# Fitting a nanobody to a cyanovirin-N domain

How does a binder grip a patch of β-strands where acidic and basic side chains crowd around a tyrosine? It must accommodate both kinds of charge, and any polar group it shields from water needs a new partner. Our target, a cyanovirin-N domain-containing protein from leotiomyceta, poses this problem.

Target sequence: MAGNFFATAEGLRLEDGHFLRARLQRIDGEWVDTEINLNEHIGNADGHFEWNSSGFANSAEDIYLSVEGTGPVAVLRARLRREDGEWENRDLNLSERLANNDGQFHVSILLCPTIFEPRSLTLNSSVE

Starting nanobody (VHH): EVQLVESGGGLVQAGGSLRLSCVASGIGASLDLVAWYRQPPGNERDWVATIFRRRIDYADSVKGRFTVSRDNAKNTLYLQMNSLEPEDTATYYCWDQDRQIWGQGTLVTVSS

The two are predicted to dock like this:
């Protein structure tokens, strides 16, 4: 993977509760508008976010994206419905699994070892 | 155009309390996804708390000491700060995420 992976995102925002949109920098240096439908990659397992699943937004409320800490760590936050009907506040650090692959979002199996540049809402990945 | 104006900052002794306000004004002003950030002197802006509908989320450094609330009739976001410490010294900013606008900030100084 090329350098500037993940550290080359800006303008991160969540739309309709499950579309993550941003401008991502390609390997050739160009910035492109792109999106990922998180509802195709994240599910709700009895009130817990689950990667490699789908449909979390169908049983979630008050979904938003926040930046935390001193760097741009993008956290998906929602109230998730449990199978027993109760609702729980849950968080998912998107920076753990999302990467910039030549201007496109990519969901990795492992935590992404990338560097980020915080100028606005951006994804942050750290080696873990 | 919508504007955010913070107020309520000032000088306070350690262990004291302050309540900050952020008023949204202008045509179509409303508060939905809003947050408090703070910028300590010489440092970067740090997240403090966010309120979105039924969710309120706090940074670990302020949990149990700070409380966010909202008065929709007044388009006002509040930050109640208790048990203040010198480390809480900062300029506090209100952030409206949907509109991508910041307030001008209000300075809080906590003396030891």
């Amino acid at each position: 993977m090329a350098g500037n992976f993940f550290a080359t995102a800006e303008g991160l925002r969540l739309e309709d509760g499950h579309f993550l949109r941003a401008r991502l920098q390609r390997i050739d240096g160009e910035w492109v508008d792109t999106e990922i439908n998180l509802n195709e990659h994240i599910g709700n397992a009895d009130g817990h976010f689950e990667w490699n699943s789908s449909g979390f937004a169908n049983s979630a409320e008050d979904i938003y994206l926040s930046v935390e800490g001193t760097g741009p760590v993008a956290v998906l936050r929602a109230r998730l419905r449990r199978e027993d009907g109760e609702w729980e506040n849950r968080d998912l650090n998107l920076s753990e699994r999302l990467a910039n692959n030549d201007g496109q979002f990519h969901v990795s199996i492992l935590l992404c070892p990338t560097i980020f540049e915080p100028r606005s809402l951006t994804l942050n990945s750290s080696v873990e | 155009e919508v504007q955010l104006v913070e107020s309520g900052g000032g000088l306070v002794q350690a262990g004291g309390s302050l309540r900050l306000s952020c008023v949204a004004s202008g045509i179509g002003a409303s508060l939905d996804l809003v947050a408090w950030y703070r910028q300590p002197p010489g440092n970067e802006r740090d997240w403090v708390a966010t309120i979105f509908r039924r969710r309120i989320d706090y940074a670990d450094s302020v949990k149990g000491r700070f409380t966010v609330s909202r008065d929709n009739a007044k388009n006002t976001l509040y930050l109640q700060m208790n048990s203040l410490e010198p480390e809480d010294t900062a300029t506090y900013y209100c952030w409206d995420q949907d509109r991508q606008i910041w307030g001008q900030g209000t300075l809080v100084t906590v003396s030891s």

Every structure and outcome here reflects a computer model's view of the interface, and none was measured at the bench. Numbering is sequential along each chain and follows no antibody scheme.

The starting design, our first lead, binds mainly through CDR2 in the model. Its Leu33, Thr50 and Phe52 gather around target Tyr64, while its Arg54, Arg55 and Asp57 meet the surrounding charges.

## 1. R54E + D57G

The calculation disfavors R54E + D57G. In the current lead, Arg54 forms salt bridges with target Glu61 and Asp62, while binder Asp57 pairs with target Arg77 and hydrogen-bonds to target Tyr64. The mutant cannot be placed reliably. Plausibly, glutamate repels the target's acids and glycine leaves the aspartate's partners unserved.

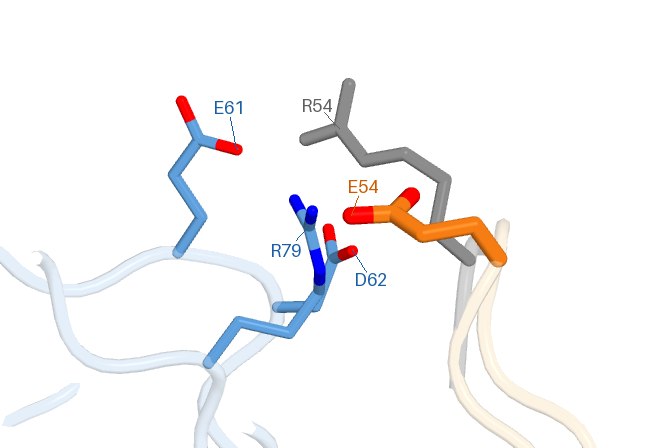
R54E overlaid on the lead's pose near target Glu61, Asp62 and Arg79, with the old side chain gray, the new one orange and target residues blue. Only one of the repeated predictions is pictured each time, with dashes for its possible hydrogen bonds; the text goes by what most predictions agree on, which may be fewer bonds.

## 2. R54G + D57N

R54G + D57N is also disfavored, and its position on the target is uncertain. No charge is reversed here, so repulsion cannot be the whole story. Asparagine can still hydrogen-bond, but neither new residue can form a salt bridge.

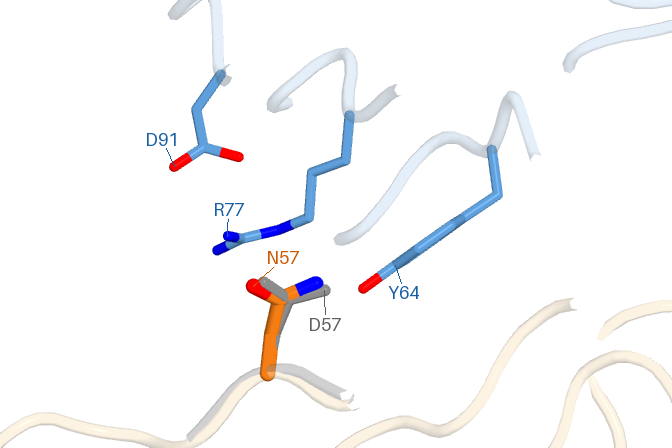
D57N overlaid on the lead's pose near target Tyr64, Arg77 and Asp91.

## 3. R54K + D57L

With R54K + D57L, the calculation again favors the starting design. Lysine keeps the positive charge, but leucine cannot reproduce aspartate's polar bonds to target Tyr64 and Arg77, and no dependable complex emerges. Since both positions have changed each time, we cannot divide the blame.

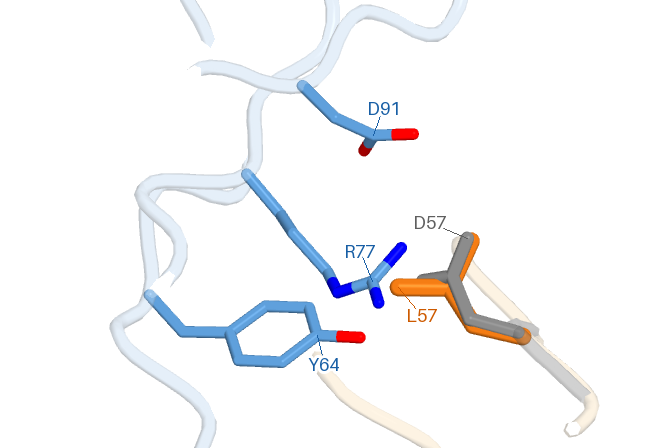
D57L overlaid on the lead's pose beside target Tyr64, Arg77 and Asp91.

## 4. I56L

I56L is strongly favored and becomes the current lead. Neither side chain at this CDR2 position touches the target steadily. Elsewhere, binder Tyr37 gains a hydrogen bond to the backbone of target Val67, and binder Phe52 loses contact with target Ile63. Moving the branch point away from the backbone may let the loop settle differently, but the contacts do not explain so large a gain.

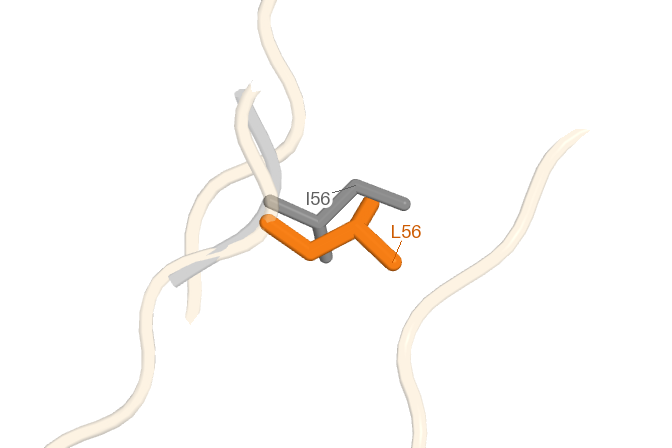
The I56L swap, with no target residue near enough to draw.

## 5. F52M + R53K

The calculation favors F52M + R53K, and both swaps join Leu56 in the lead. Methionine rests against target Asp62 and Tyr64 as phenylalanine did, whereas lysine only grazes the Asp62 that arginine leaned on.

The binder's framework engages further: Tyr37 packs against target Val67, Trp47 meets target Ser66, and Asp46 hydrogen-bonds to the backbone of target Gly69. Binder Leu33, Arg55 and Asp57 give up some packing. A flexible methionine may let the framework sit closer, though neither swap is tested alone.

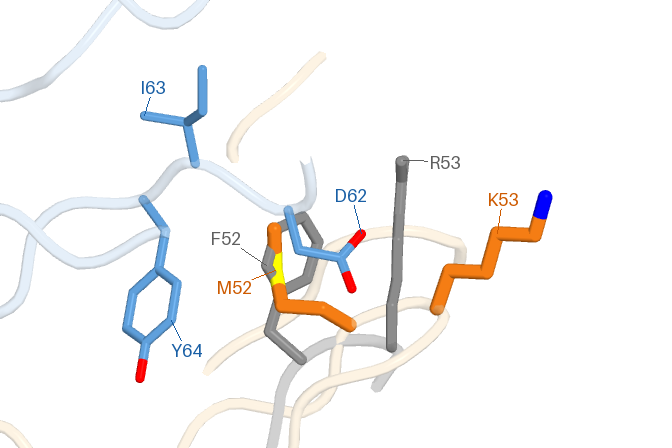
F52M + R53K beside target Asp62, Ile63 and Tyr64.

## 6. K53R + R55Q

K53R + R55Q is strongly disfavored. In the current lead, Arg55 lies against target Asp62, Tyr64, Arg79 and Asn89, hydrogen-bonds to the target backbone at Ala78 and Arg90, and forms a salt bridge with target Asp91. The mutant has no trustworthy placement. The shorter, neutral glutamine is the likelier culprit, since binder Lys53 has little contact to lose.

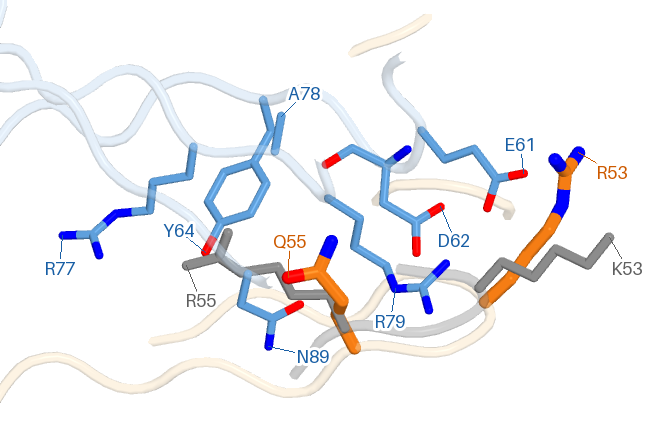
K53R + R55Q overlaid on the lead's pose near target Asp62, Tyr64, Ala78 and Asn89.

## 7. L33Q + Q97N

L33Q + Q97N is favored, and both swaps are carried forward. In CDR1, binder position 33 has no stable contact before or after. In CDR3, Gln97 hydrogen-bonds to the backbone of target Ile63 and rests on target Tyr64, while the shorter Asn97 only brushes these and target Leu14. Binder Lys53 gains a backbone hydrogen bond to target Asp62, but the contacts offer no clear reason for the improvement.

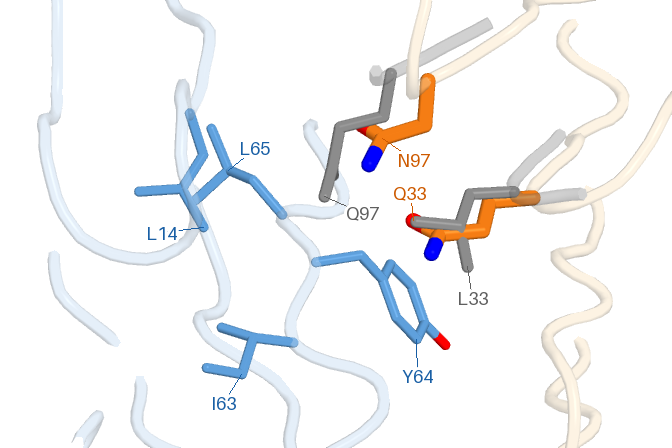
L33Q + Q97N with target Leu14, Ile63, Tyr64 and Leu65.

## 8. D57Q

The calculation heavily disfavors D57Q. The lead's Asp57 hydrogen-bonds to target Tyr64, and with glutamine the model finds no convincing arrangement. This single swap shows that the position matters in its own right. A short carboxylate probably suits the tyrosine hydroxyl better than a longer, neutral amide does.

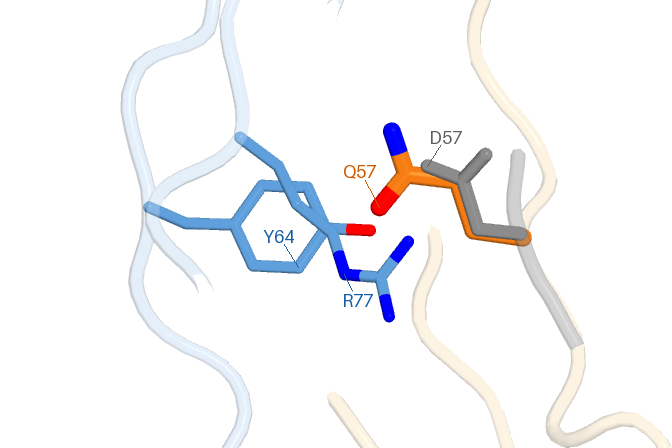
D57Q overlaid on the lead's pose near target Tyr64 and Arg77.

## 9. R55H

R55H is disfavored by a wide margin, leaving the complex poorly defined. Histidine is shorter than arginine and mostly neutral, so it presumably cannot bridge target Asp91 and the backbone of target Ala78 and Arg90. This mutant isolates the importance of binder Arg55, which mutant 6 only suggests.

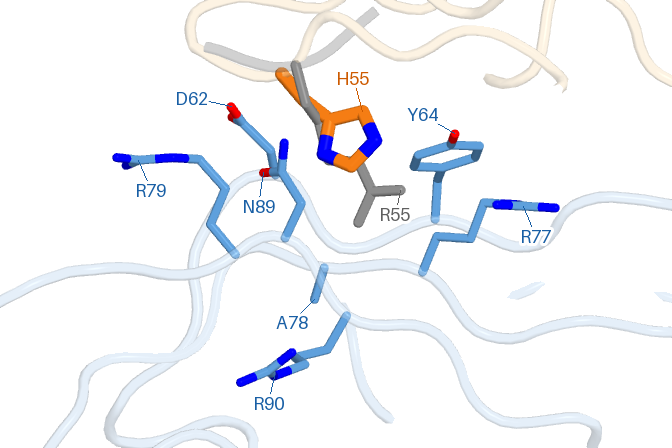
R55H among target Asp62, Tyr64, Ala78, Asn89 and Arg90.

## 10. M52F + R54K

M52F + R54K is strongly disfavored. Lysine keeps arginine's backbone hydrogen bond to target Asp62 and its packing against target Arg79, and phenylalanine adds contact with target Ile63. Other packing grows too, but the framework loosens: binder Asp46 loses its bond to target Gly69, and binder Trp47 loses both its contact with target Ser66 and its backbone pairing with target Val67. The extra packing seems a poor exchange.

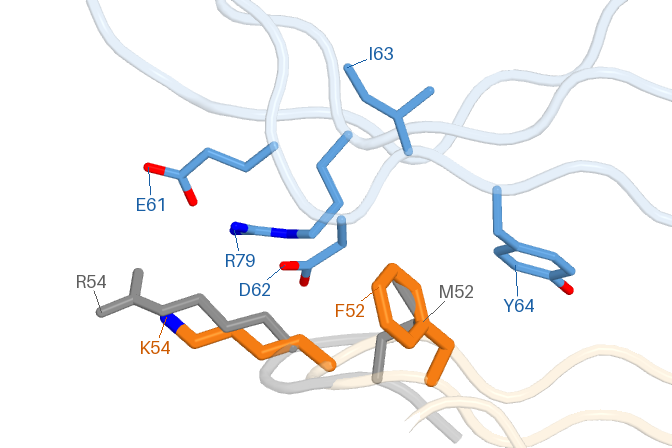
M52F + R54K beside target Asp62, Ile63, Tyr64 and Arg79.

## 11. M52N + K53N

The current lead is greatly favored over M52N + K53N, which the model cannot seat with confidence. Short, polar asparagine is probably a poor substitute for methionine against target Tyr64. Binder Lys53 bonds to target Asp62 through its backbone, which asparagine could do in principle, but its share of the loss is unknown.

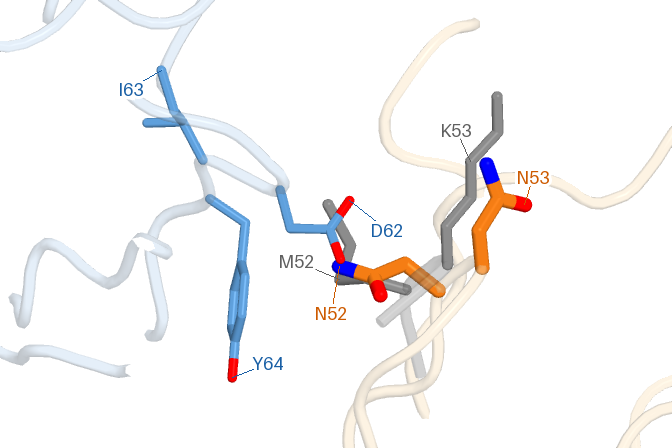
M52N + K53N overlaid on the lead's pose near target Asp62, Ile63 and Tyr64.

## 12. T50E + Q100M

The calculation strongly disfavors T50E + Q100M and gives no reliable geometry. Binder Thr50 sits against target Tyr64, while binder Gln100 hydrogen-bonds to the backbone of target Leu14 and touches target Glu15. Glutamate may bury a charge beside the ring, and methionine lacks glutamine's hydrogen-bonding amide. Either could be responsible.

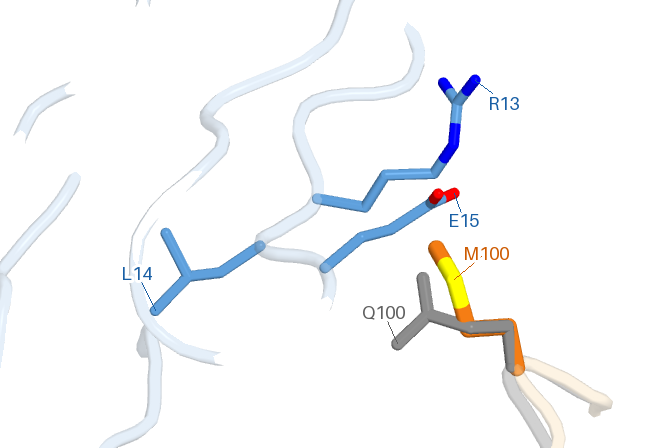
Q100M overlaid on the lead's pose near target Arg13, Leu14 and Glu15.

## 13. R55T + D57G

R55T + D57G is heavily disfavored. The nanobody shifts on the target, and neither new residue finds a lasting partner to replace target Asp91 or Tyr64. Binder Trp47 also leaves target Glu68, and binder Lys53 loses its bond to target Asp62. This suggests that the arginine and aspartate help fix the binder's orientation.

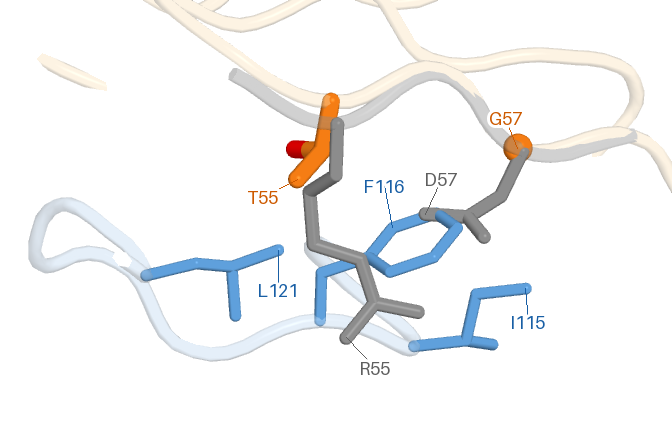
R55T + D57G with the lead laid onto the mutant's pose, near target Ile115, Phe116 and Leu121.

## 14. R54H + R55T

R54H + R55T is likewise strongly disfavored. Histidine largely preserves the contacts of binder Arg54. Threonine hydrogen-bonds to nearby target Asp62 but no longer reaches target Ala78, Arg90 or Asp91. Although binder Asp57 regains a salt bridge with target Arg77, the new bonds apparently cannot replace the long reach of Arg55.

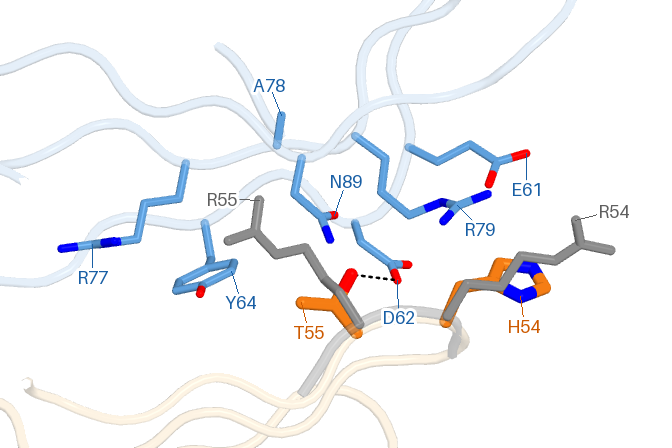
R54H + R55T among target Asp62, Tyr64, Arg77, Ala78 and Arg79.

## 15. D57E + N97M

The calculation disfavors D57E + N97M by a large margin. Glutamate keeps the charge but loses the hydrogen bond to target Tyr64, only skimming it and target Arg77. Binder Met97 settles against that tyrosine while binder Arg55 leaves it, and binder Gln100 loses its bond to target Leu14. As in mutant 8, position 57 seems sensitive to length, although methionine may contribute.

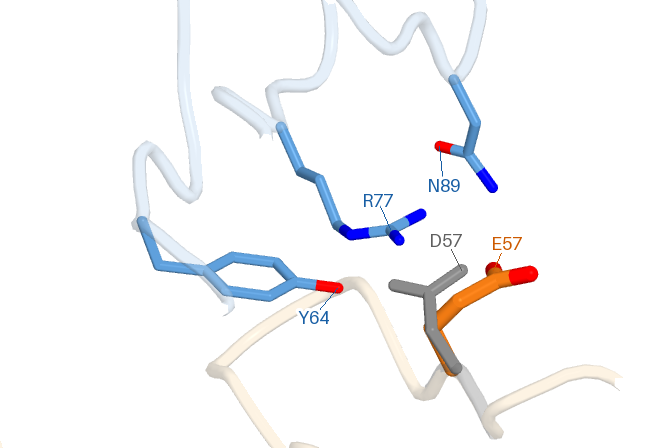
D57E beside target Tyr64, Arg77 and Asn89.

## 16. M52F + K53R

M52F + K53R, which undoes the swaps of mutant 5, is strongly disfavored. Phenylalanine again adds contact with target Ile63, and arginine packs against target Asp62 without lysine's backbone hydrogen bond. The framework loses the same contacts with target Ser66, Val67 and Gly69 as in mutant 10. The shared binder Phe52 is the likely cause, though it is never tested alone.

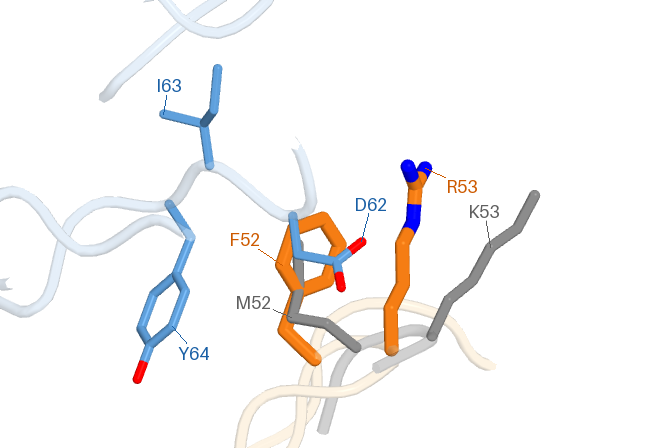
M52F + K53R beside target Asp62, Ile63 and Tyr64.

## What this target wants from a binder

The best design overall is mutant 7, which carries L33Q + F52M + R53K + I56L + Q97N. It is strongly favored over the start, and its interface is predicted with confidence.

Final sequence: EVQLVESGGGLVQAGGSLRLSCVASGIGASLDQVAWYRQPPGNERDWVATIMKRRLDYADSVKGRFTVSRDNAKNTLYLQMNSLEPEDTATYYCWDNDRQIWGQGTLVTVSS

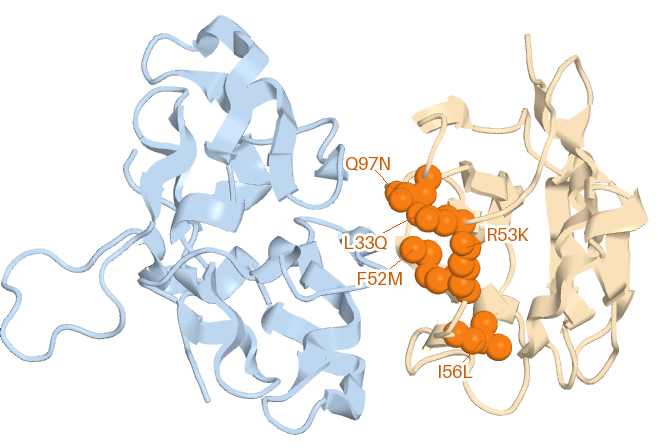
The final complex, with the target pale blue, the binder pale orange and side chains that differ from the start as orange spheres.

The predictions favor a polar core in CDR2. Binder position 55 calls for a long, positive arginine that reaches target Asp91 and the nearby backbone, and position 57 for a short aspartate that meets target Tyr64. Binder Thr50 and Met52 supply uncharged packing against that ring, while the backbones of binder Lys53 and Arg54 hold target Asp62.

Around this core, the favored design lays its framework Tyr37, Asp46 and Trp47 along target residues 66 to 69, and its Gln100 against the backbone of target Leu14. Leucine is preferred to isoleucine at binder position 56 despite making no steady contact, and binder Gln33 and Asn97 are favored as a pair.

The predictions argue against shortening binder residue 55, lengthening or neutralizing residue 57 and, less certainly, placing phenylalanine or asparagine at 52. Added packing appears not to pay when it costs hydrogen bonds to the target's backbone.